Engineer: The binder is an antibody Fv, VH paired with VL, and the target is the flagellar protein FliL from Bartonella, possibly just one domain of it. I'll number residues sequentially along each chain.
Target sequence: MILKKPVAKTSASLIMSDSRMIILPPILTNIMVSEETWIRMEVALVVKSSENISPDMAADISNDFLSFLHQMTIEQVKGPSGLMNLRADLFDSAKIRSNNKISNILISSVVIEQ
Starting VH and VL: VH: QVQLVQSGAEVKKPGSSVKVSCKASGGSFSNNLISWVRQAPGQGLEWMGWINISSGRTNYAQKFQGRVIITADESSNTAYMELNSLKSEDTAVYYCAKAESSSGGGGYPLLDNYLGIWGQGTMVTVSS VL: DIVLTQTPLSLPVSLGDQASISCRSSQSLLSSFGSSRLHWYLQKPGQSPKLLIYKASDRASGVPDRFSGSGSGTDFTLKISRVEAEDLGVYFCSQFFMFMGATFGAGTKLELK

This is the structural model for those sequences.
Amino acid sequence: MILKKPVAKTSASLIMSDSRMIILPPILTNIMVSEETWIRMEVALVVKSSENISPDMAADISNDFLSFLHQMTIEQVKGPSGLMNLRADLFDSAKIRSNNKISNILISSVVIEQ
Amino acid sequence: QVQLVQSGAEVKKPGSSVKVSCKASGGSFSNNLISWVRQAPGQGLEWMGWINISSGRTNYAQKFQGRVIITADESSNTAYMELNSLKSEDTAVYYCAKAESSSGGGGYPLLDNYLGIWGQGTMVTVSS
Amino acid sequence: DIVLTQTPLSLPVSLGDQASISCRSSQSLLSSFGSSRLHWYLQKPGQSPKLLIYKASDRASGVPDRFSGSGSGTDFTLKISRVEAEDLGVYFCSQFFMFMGATFGAGTKLELK
Repeated sequence: MILKKPVAKTSASLIMSDSRMIILPPILTNIMVSEETWIRMEVALVVKSSENISPDMAADISNDFLSFLHQMTIEQVKGPSGLMNLRADLFDSAKIRSNNKISNILISSVVIEQ
Repeated sequence: QVQLVQSGAEVKKPGSSVKVSCKASGGSFSNNLISWVRQAPGQGLEWMGWINISSGRTNYAQKFQGRVIITADESSNTAYMELNSLKSEDTAVYYCAKAESSSGGGGYPLLDNYLGIWGQGTMVTVSS
Repeated sequence: DIVLTQTPLSLPVSLGDQASISCRSSQSLLSSFGSSRLHWYLQKPGQSPKLLIYKASDRASGVPDRFSGSGSGTDFTLKISRVEAEDLGVYFCSQFFMFMGATFGAGTKLELK
């Protein structure tokens, strides 16, 4: 009986192990001042392997995301492309704030309560 | 059609404060961001900050942080810009401008803003 | 900070000339949706600025088709195919990113020779 070694996905594993992620504190806010609608978002920043993001920069990005969510309406999030648009806008925000040091963002959770 | 009407010209002494109003009326609003932009005589345009009239949230240019206060009265659709500790260098025309986007709903990016509608400007002169 | 550099700062023309104005950004203004967040304003003498072009190439309502914008990312151009008297004034390129604010180029004065 011949036992085969499992073949590891080396390129995928190396990418995950070489990539740096900064997990932001959960962002919890109401999305309109006049309504009792709340959004909670969990997100991580993916930093380019040759770059560094200071704690102050991460806080600035987190505050930008909070400010963005405060300006949203429920219709904008729940529309046909709402979450895709949200991710794209937050990613563009992080790229501009960080002077292009962010390669991706990963949104793990978005919860809206009314 | 949205229109922005600003308060009249002001003459101020150094060290004082000025508060300029900007009333938005007419039309449908796709978003409620009002920016303040100034222009010194013979100079270019300088962004000062914005306010979301609906939420009262603000964002200030670093140069004006601590000297500018932007407020709004949602019921009258009016934004205000107050500039404190005036200096002669603050002599300028102060404009309000409303941000617009290609969409107020889903399917379009929320960051695609541009200053589509401008007030007539308010001249503020700071002299002794 | 995003810096916008306009060239030229002064552009003398004769009526009927083609005019071309450049704007260069210190950072890419290309969005994830493929449009560039670069806008053009015209300020005629004694007037407020008015939106001319948004998202690099889209004409604002009522803007004649002799105005065209082009470019992507960092390099942008505004062209006027045949300059008319009402086109004289100062042209500003601008970006507006709500969390970092608006930036304006220094302006290009389009004026008669």
Where does the antibody sit?

Analyst: Mostly on target helices, around D64 to Q71, N85 to S93 and K95 to R97, with nearby loop residues M32, V33, M72, T73, N99 and N100. It is a mixed surface: acids at D89 and D92, nonpolar patches at F68 and M72. In the starting model, VH L110 rests on F68 and M72, and VL R37 forms a salt bridge with D89 and D92. VL F99 covers D64, S67, F68 and S93. All of this is computed: the structures are models, and whether a change helps, hurts or preserves binding is a calculated judgement, not a measurement.

Engineer: The first mutant has L to Y at position 110 of VH and R to Q at position 37 of VL. L110 touches F68 and M72; R37 holds the salt bridge with D89 and D92. Predict the outcome for complex formation.

Analyst: Complex formation is predicted to be disfavoured, so the parent sequence stays. The model gives no reliable placement for either new residue. Glutamine is uncharged and cannot keep the salt bridge, which may explain the loss, but the tyrosine could contribute too.

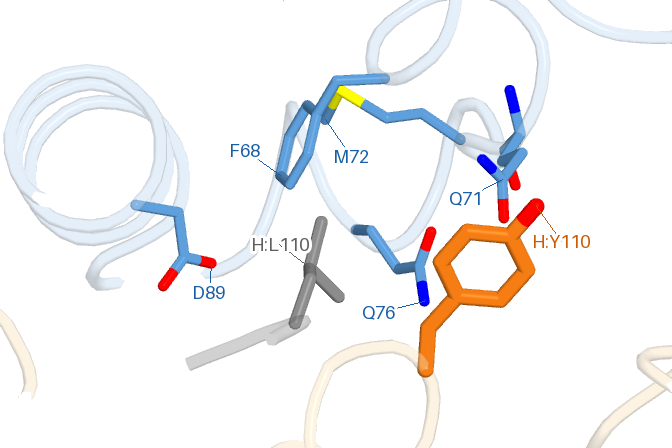
VH L to Y at position 110, with the old side chain gray and the new one orange, laid onto the earlier pose beside target residues F68, M72 and D89 in blue. Here and below, any dashes link polar atoms that lie close in one sampled model; some don't hold up in repeat predictions, and the text doesn't count them.

Engineer: Next, S to N at position 55 of VH and S to N at position 31 of VL. S55 has no lasting contact with the target, and S31 only grazes D92. Does the mutant attach better than before?

Analyst: No, it is predicted to attach less well, and the parent sequence is kept. Neither asparagine is placed with confidence. The serines did so little at the interface that the contacts don't explain the drop.

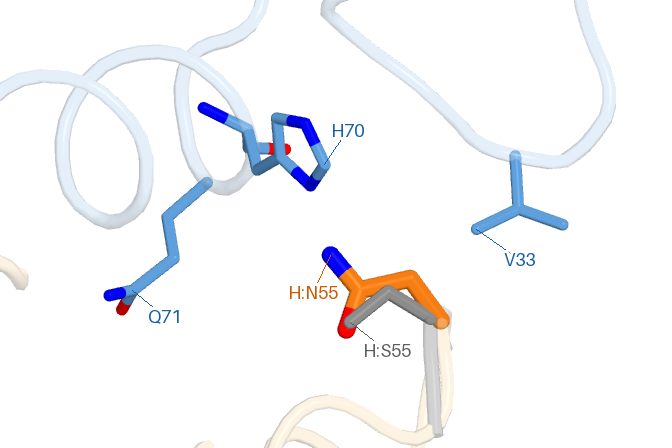
VH S to N at position 55, laid onto the earlier pose near target residues V33, H70 and Q71.

Engineer: Take L to Y at position 110 of VH again, now with R to N at position 37 of VL. The old contacts are those of the first mutant: F68 and M72 for the leucine, D89 and D92 for the arginine. Does this favour binding or disfavour it?

Analyst: Disfavours it, by prediction; the parent sequence carries on. Again the new side chains have no dependable position. Asparagine, like glutamine, has no charge to offer the two acids, a likely cost. Tyrosine is present in both mutants, so its share can't be separated.

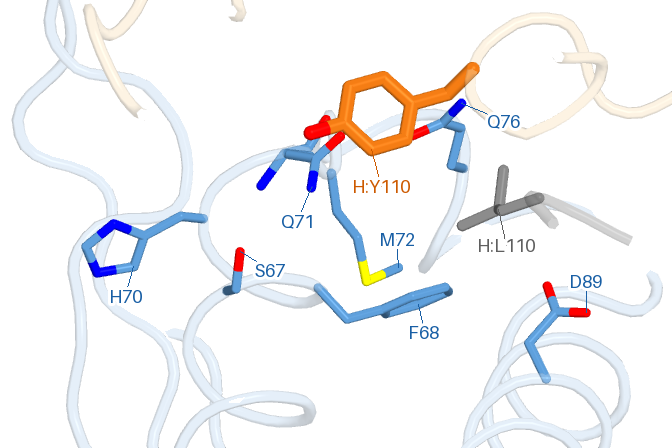
VH L to Y at position 110, laid onto the earlier pose among target residues S67, F68, H70, M72 and D89.

Engineer: Now Y to R at position 108 of VH, plus S to W at position 32 of VL. Y108 makes slight contact with N85. S32 hydrogen-bonds to D92 through both its backbone and its side chain. Real talk, is this bad news for binding?

Analyst: Yes, predicted binding suffers, and the parent sequence remains. The model can't settle where either replacement goes. Tryptophan is far bulkier than serine and lacks its hydroxyl, so the side-chain bond to D92 is probably lost. What the arginine does is unclear.

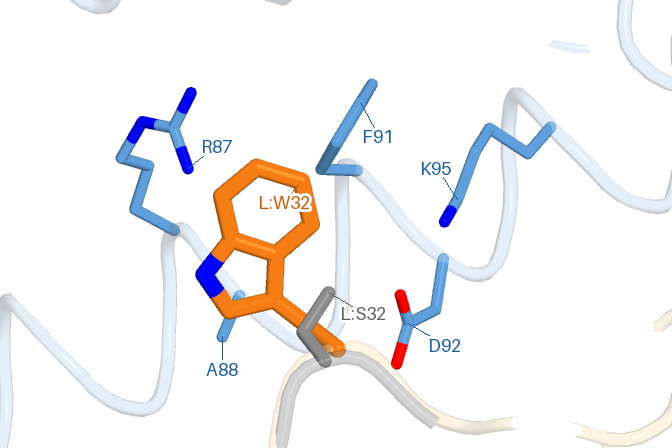
VL S to W at position 32, laid onto the earlier pose near target residues A88, F91, D92 and K95.

Engineer: What's the likely effect of L to R at position 111 of VH with F to S at position 99 of VL? L111 lies against D89. F99 covers D64, S67, F68 and S93, and its backbone hydrogen-bonds to R97.

Analyst: Likely a loss in binding, so the parent sequence is unchanged. Neither new residue gets a trustworthy position. Serine is probably too small to replace the broad contact of an aromatic ring. An arginine near D89 might look attractive on charge alone, but the pair as a whole is predicted to lose.

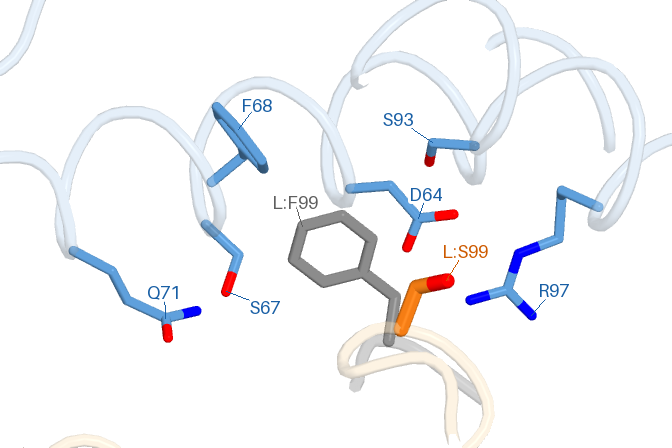
VL F to S at position 99, laid onto the earlier pose beside target residues D64, S67, F68, S93 and R97.

Engineer: L to I at position 110 of VH is a gentler swap. It comes with S to K at position 31 of VL. L110 still touches F68 and M72, and S31 grazes D92. Predict the outcome for complex formation.

Analyst: It is predicted to be disfavoured; the parent sequence holds. The new contacts can't be read with confidence. Isoleucine is as nonpolar as leucine, and lysine's positive charge might be expected to suit D92, so the contacts offer no clear reason.

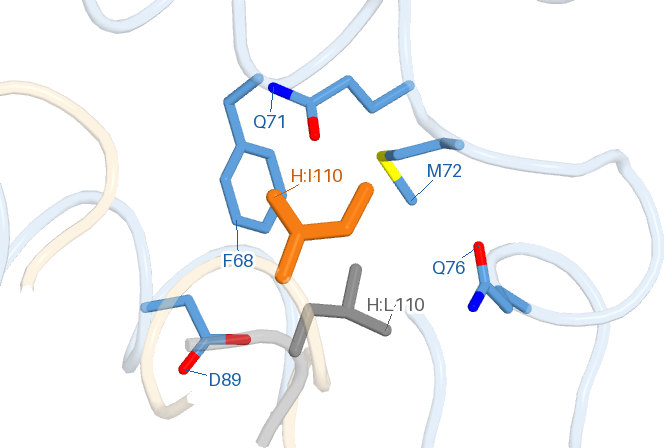
VH L to I at position 110, laid onto the earlier pose near target residues F68, M72, Q76 and D89.

Engineer: Next is R to E at position 57 of VH, with P to I at position 109 of VH. R57 lies against S67 and H70 and hydrogen-bonds to H70. P109 has no steady contact. Does the mutant attach better than before?

Analyst: No, less well, according to the prediction, and the parent sequence stays. Both new residues lack a firm modelled position. Glutamate is shorter than arginine and reverses its charge, so the contact with H70 is probably not kept. Isoleucine's part is unknown.

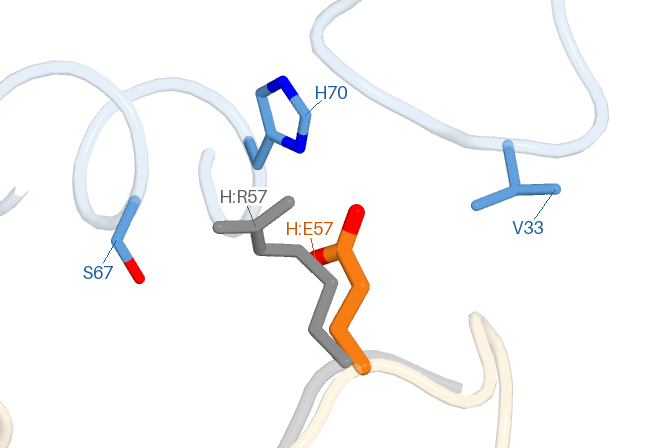
VH R to E at position 57, laid onto the earlier pose beside target residues S67 and H70.

Engineer: Now N to Y at position 31 of VH and F to R at position 33 of VL. N31 has no steady target contact; F33 sits on N85 and A88. Does this favour binding or disfavour it?

Analyst: Favours it, by prediction, and plainly. This mutant becomes the parent sequence. Y31 now reaches M32 and T73. R33 forms a salt bridge with D89, and its side chain hydrogen-bonds to the backbone of N85. Pairing a positive charge with an acid is a likely source of the gain, though the tyrosine's new contacts may matter as much.

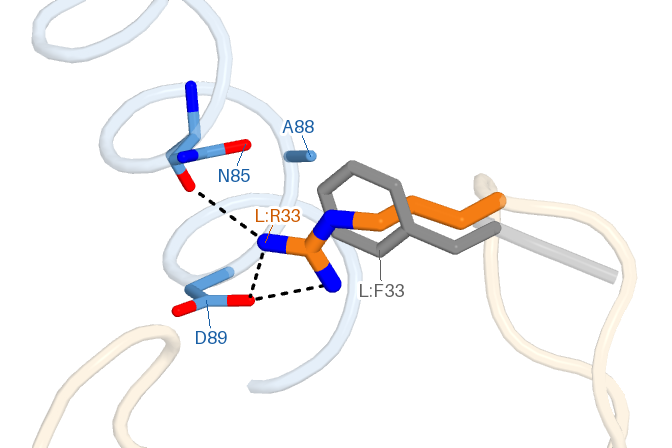
VL F to R at position 33, with target residues N85, A88 and D89.

Engineer: From that parent, S to L at position 55 of VH and P to A at position 109 of VH. S55 still has no steady contact, and P109 brushes D89. Real talk, is this bad news for binding?

Analyst: No, good news: predicted binding rises, and both changes are carried forward. L55 now lies against M32, H70 and Q71, while A109 keeps only the slight touch on D89. The larger nonpolar side chain probably helps by covering surface that serine left open, but the alanine was not tested apart from it.

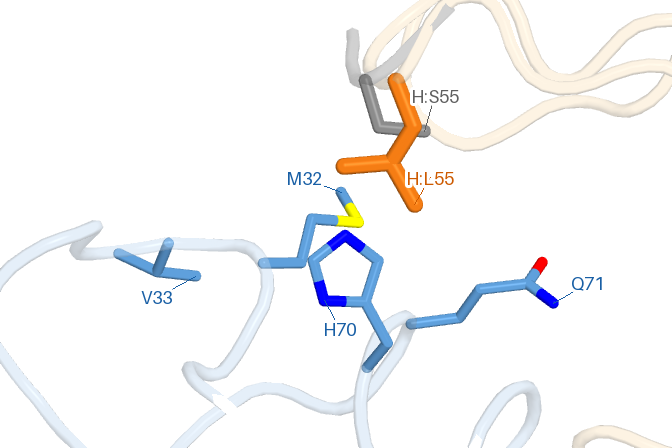
VH S to L at position 55, near target residues M32, H70 and Q71.

Engineer: What's the likely effect of S to G at position 30 of VH with A to L at position 109 of VH? S30 has no steady contact, and A109 touches D89 only lightly.

Analyst: Likely no real change, so the parent sequence is kept. G30 still makes no steady contact, and L109 loses even the light touch on D89. With so little contact at either position to begin with, a flat result is plausible.

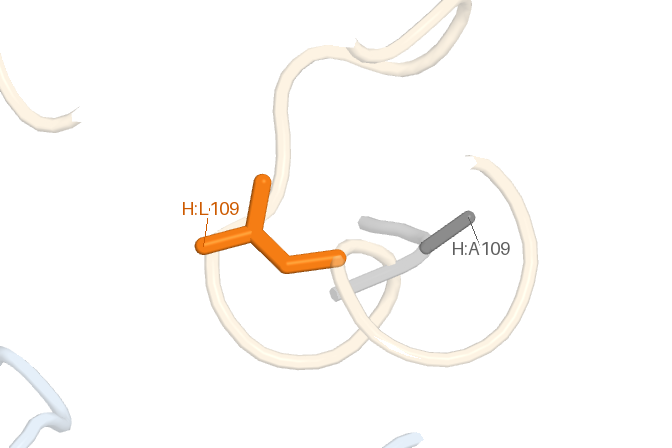
VH A to L at position 109, with the old binder laid onto the new pose and no target residue close enough to be drawn.

Engineer: Next, L to V at position 55 of VH and S to F at position 32 of VL. L55 covers M32, H70 and Q71. S32 now touches F91 as well as making both its hydrogen bonds to D92. Predict the outcome for complex formation.

Analyst: It is predicted to be strongly disfavoured; the parent sequence stands. V55 reaches only M32. F32 touches A88 and F91 and keeps the backbone hydrogen bond to D92, but not the side-chain one. VH L111 also loses its contact with D92. Shorter valine and hydroxyl-free phenylalanine each give up something, and the split between them is unknown.

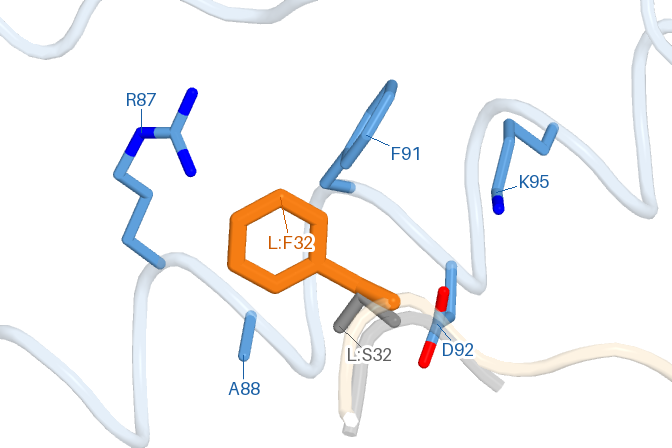
VL S to F at position 32, near target residues A88, F91, D92 and K95.

Engineer: Then L to E at position 110 of VH, with S to R at position 32 of VL. In this parent L110 touches F68 and Q76, and S32 has the same contacts as before. Does the mutant attach better than its parent?

Analyst: No, the prediction is much weaker attachment, and the parent sequence remains. Neither new residue is placed reliably. Arginine can't reproduce serine's small hydroxyl, so the side-chain bond to D92 is probably disrupted, as with the other replacements there. The glutamate may add to the damage.

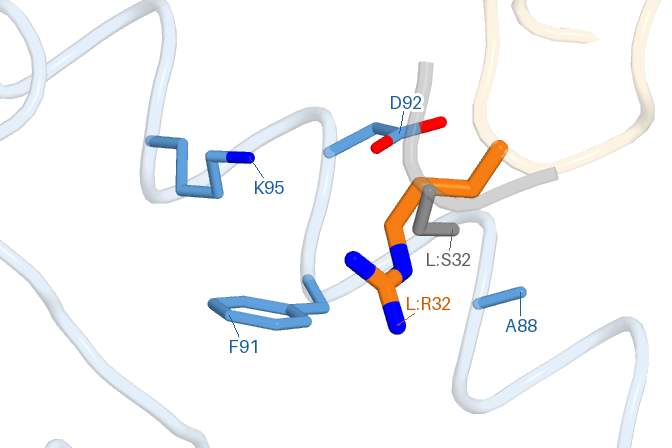
VL S to R at position 32, beside target residues F91, D92 and K95.

Engineer: Now R to K at position 57 of VH and L to N at position 110 of VH. R57 hydrogen-bonds to S67, and L110 touches F68 and Q76. Does this favour binding or disfavour it?

Analyst: Favours it, by prediction, so this mutant becomes the parent sequence. K57 lies along S67 and Q71, while N110 keeps only a faint touch on F68. Nearby, Y108 gains contact with M32, and A109 gains F68 and Q71. Those neighbouring contacts may repay what the leucine gave up, but the pair doesn't show which change brings them.

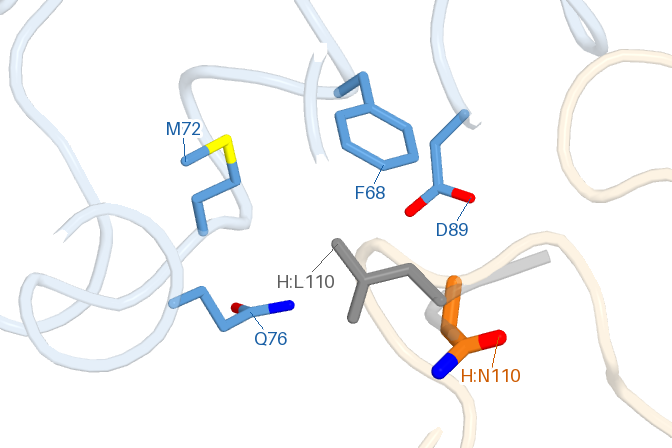
VH L to N at position 110, with target residues F68, M72, Q76 and D89.

Engineer: From there, K to R at position 57 of VH and A to L at position 109 of VH. K57 touches S67 and Q71. A109 now touches F68, Q71 and M72, and its backbone hydrogen-bonds to Q76. Real talk, is this bad news for binding?

Analyst: Yes, predicted binding suffers badly, and the parent sequence is kept. R57 contacts and hydrogen-bonds to H70, but L109 has no steady contact. Y31 and S54 lose M32, and L55 loses H70. Leucine is probably too large for the close position alanine holds here. It was neutral earlier, when alanine was barely in contact. The arginine's share stays open.

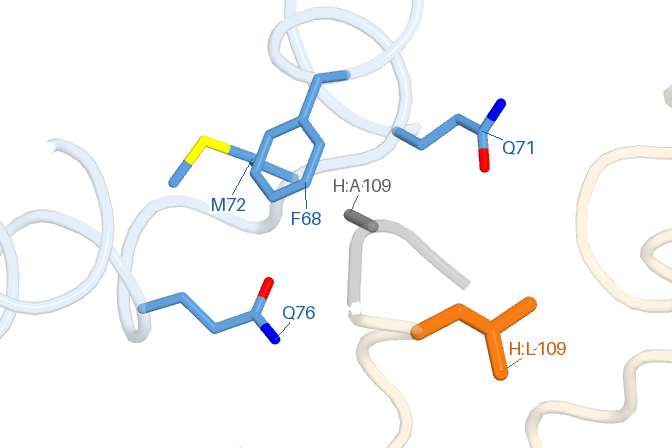
VH A to L at position 109, near target residues F68, Q71, M72 and Q76.

Engineer: So which sequence comes out on top?

Analyst: The current parent sequence, predicted to be far better than the start, with an interface modelled at moderate confidence. It carries Y31, L55, K57, A109 and N110 in VH, and R33 in VL.
Final VH and VL: VH: QVQLVQSGAEVKKPGSSVKVSCKASGGSFSYNLISWVRQAPGQGLEWMGWINISLGKTNYAQKFQGRVIITADESSNTAYMELNSLKSEDTAVYYCAKAESSSGGGGYANLDNYLGIWGQGTMVTVSS VL: DIVLTQTPLSLPVSLGDQASISCRSSQSLLSSRGSSRLHWYLQKPGQSPKLLIYKASDRASGVPDRFSGSGSGTDFTLKISRVEAEDLGVYFCSQFFMFMGATFGAGTKLELK

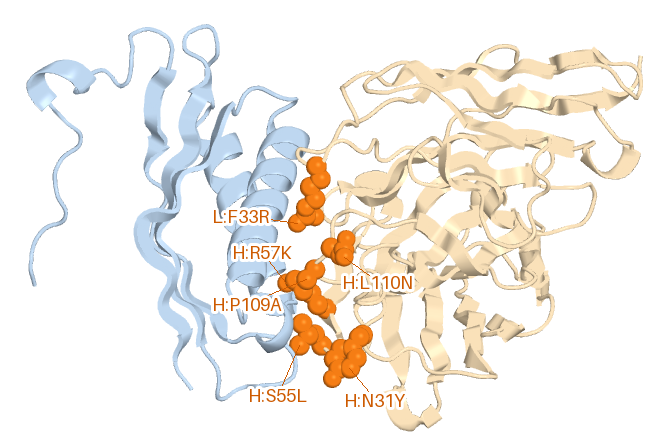
The whole final complex, with the target pale blue, the binder pale orange and the side chains that differ from the start as orange spheres.

Engineer: What does this target want from a binder?

Analyst: The predictions favor nonpolar and aromatic side chains around M32: Y31 and L55 in VH, with Y108 alongside. Leucine at 55 reaches H70 and Q71, which valine does not. Near the acids they favor a positive charge, with R33 of VL pairing with D89, and a small hydroxyl at S32 of VL to bond D92. Tryptophan, phenylalanine and arginine at 32 all sit in losing mutants, though always beside a second change.

F99 of VL should stay large and aromatic over D64, S67 and F68. At 109 of VH, small alanine suits the final close fit. At 57 of VH, lysine appears in the best design and glutamate in a losing one, but neither was tested alone.

Position 110 of VH is less certain: asparagine came with a gain, while tyrosine, isoleucine and glutamate came with losses, all in pairs. R37 of VL is similar. Losing its charge coincided with weaker predictions at the start, yet in the final model it rests on I96 instead of pairing with the acids.

What to avoid, then, is bulk at S32 or A109, and trimming L55 or F99. These are leanings from paired changes in a model, and whether any of these antibodies really binds is unknown.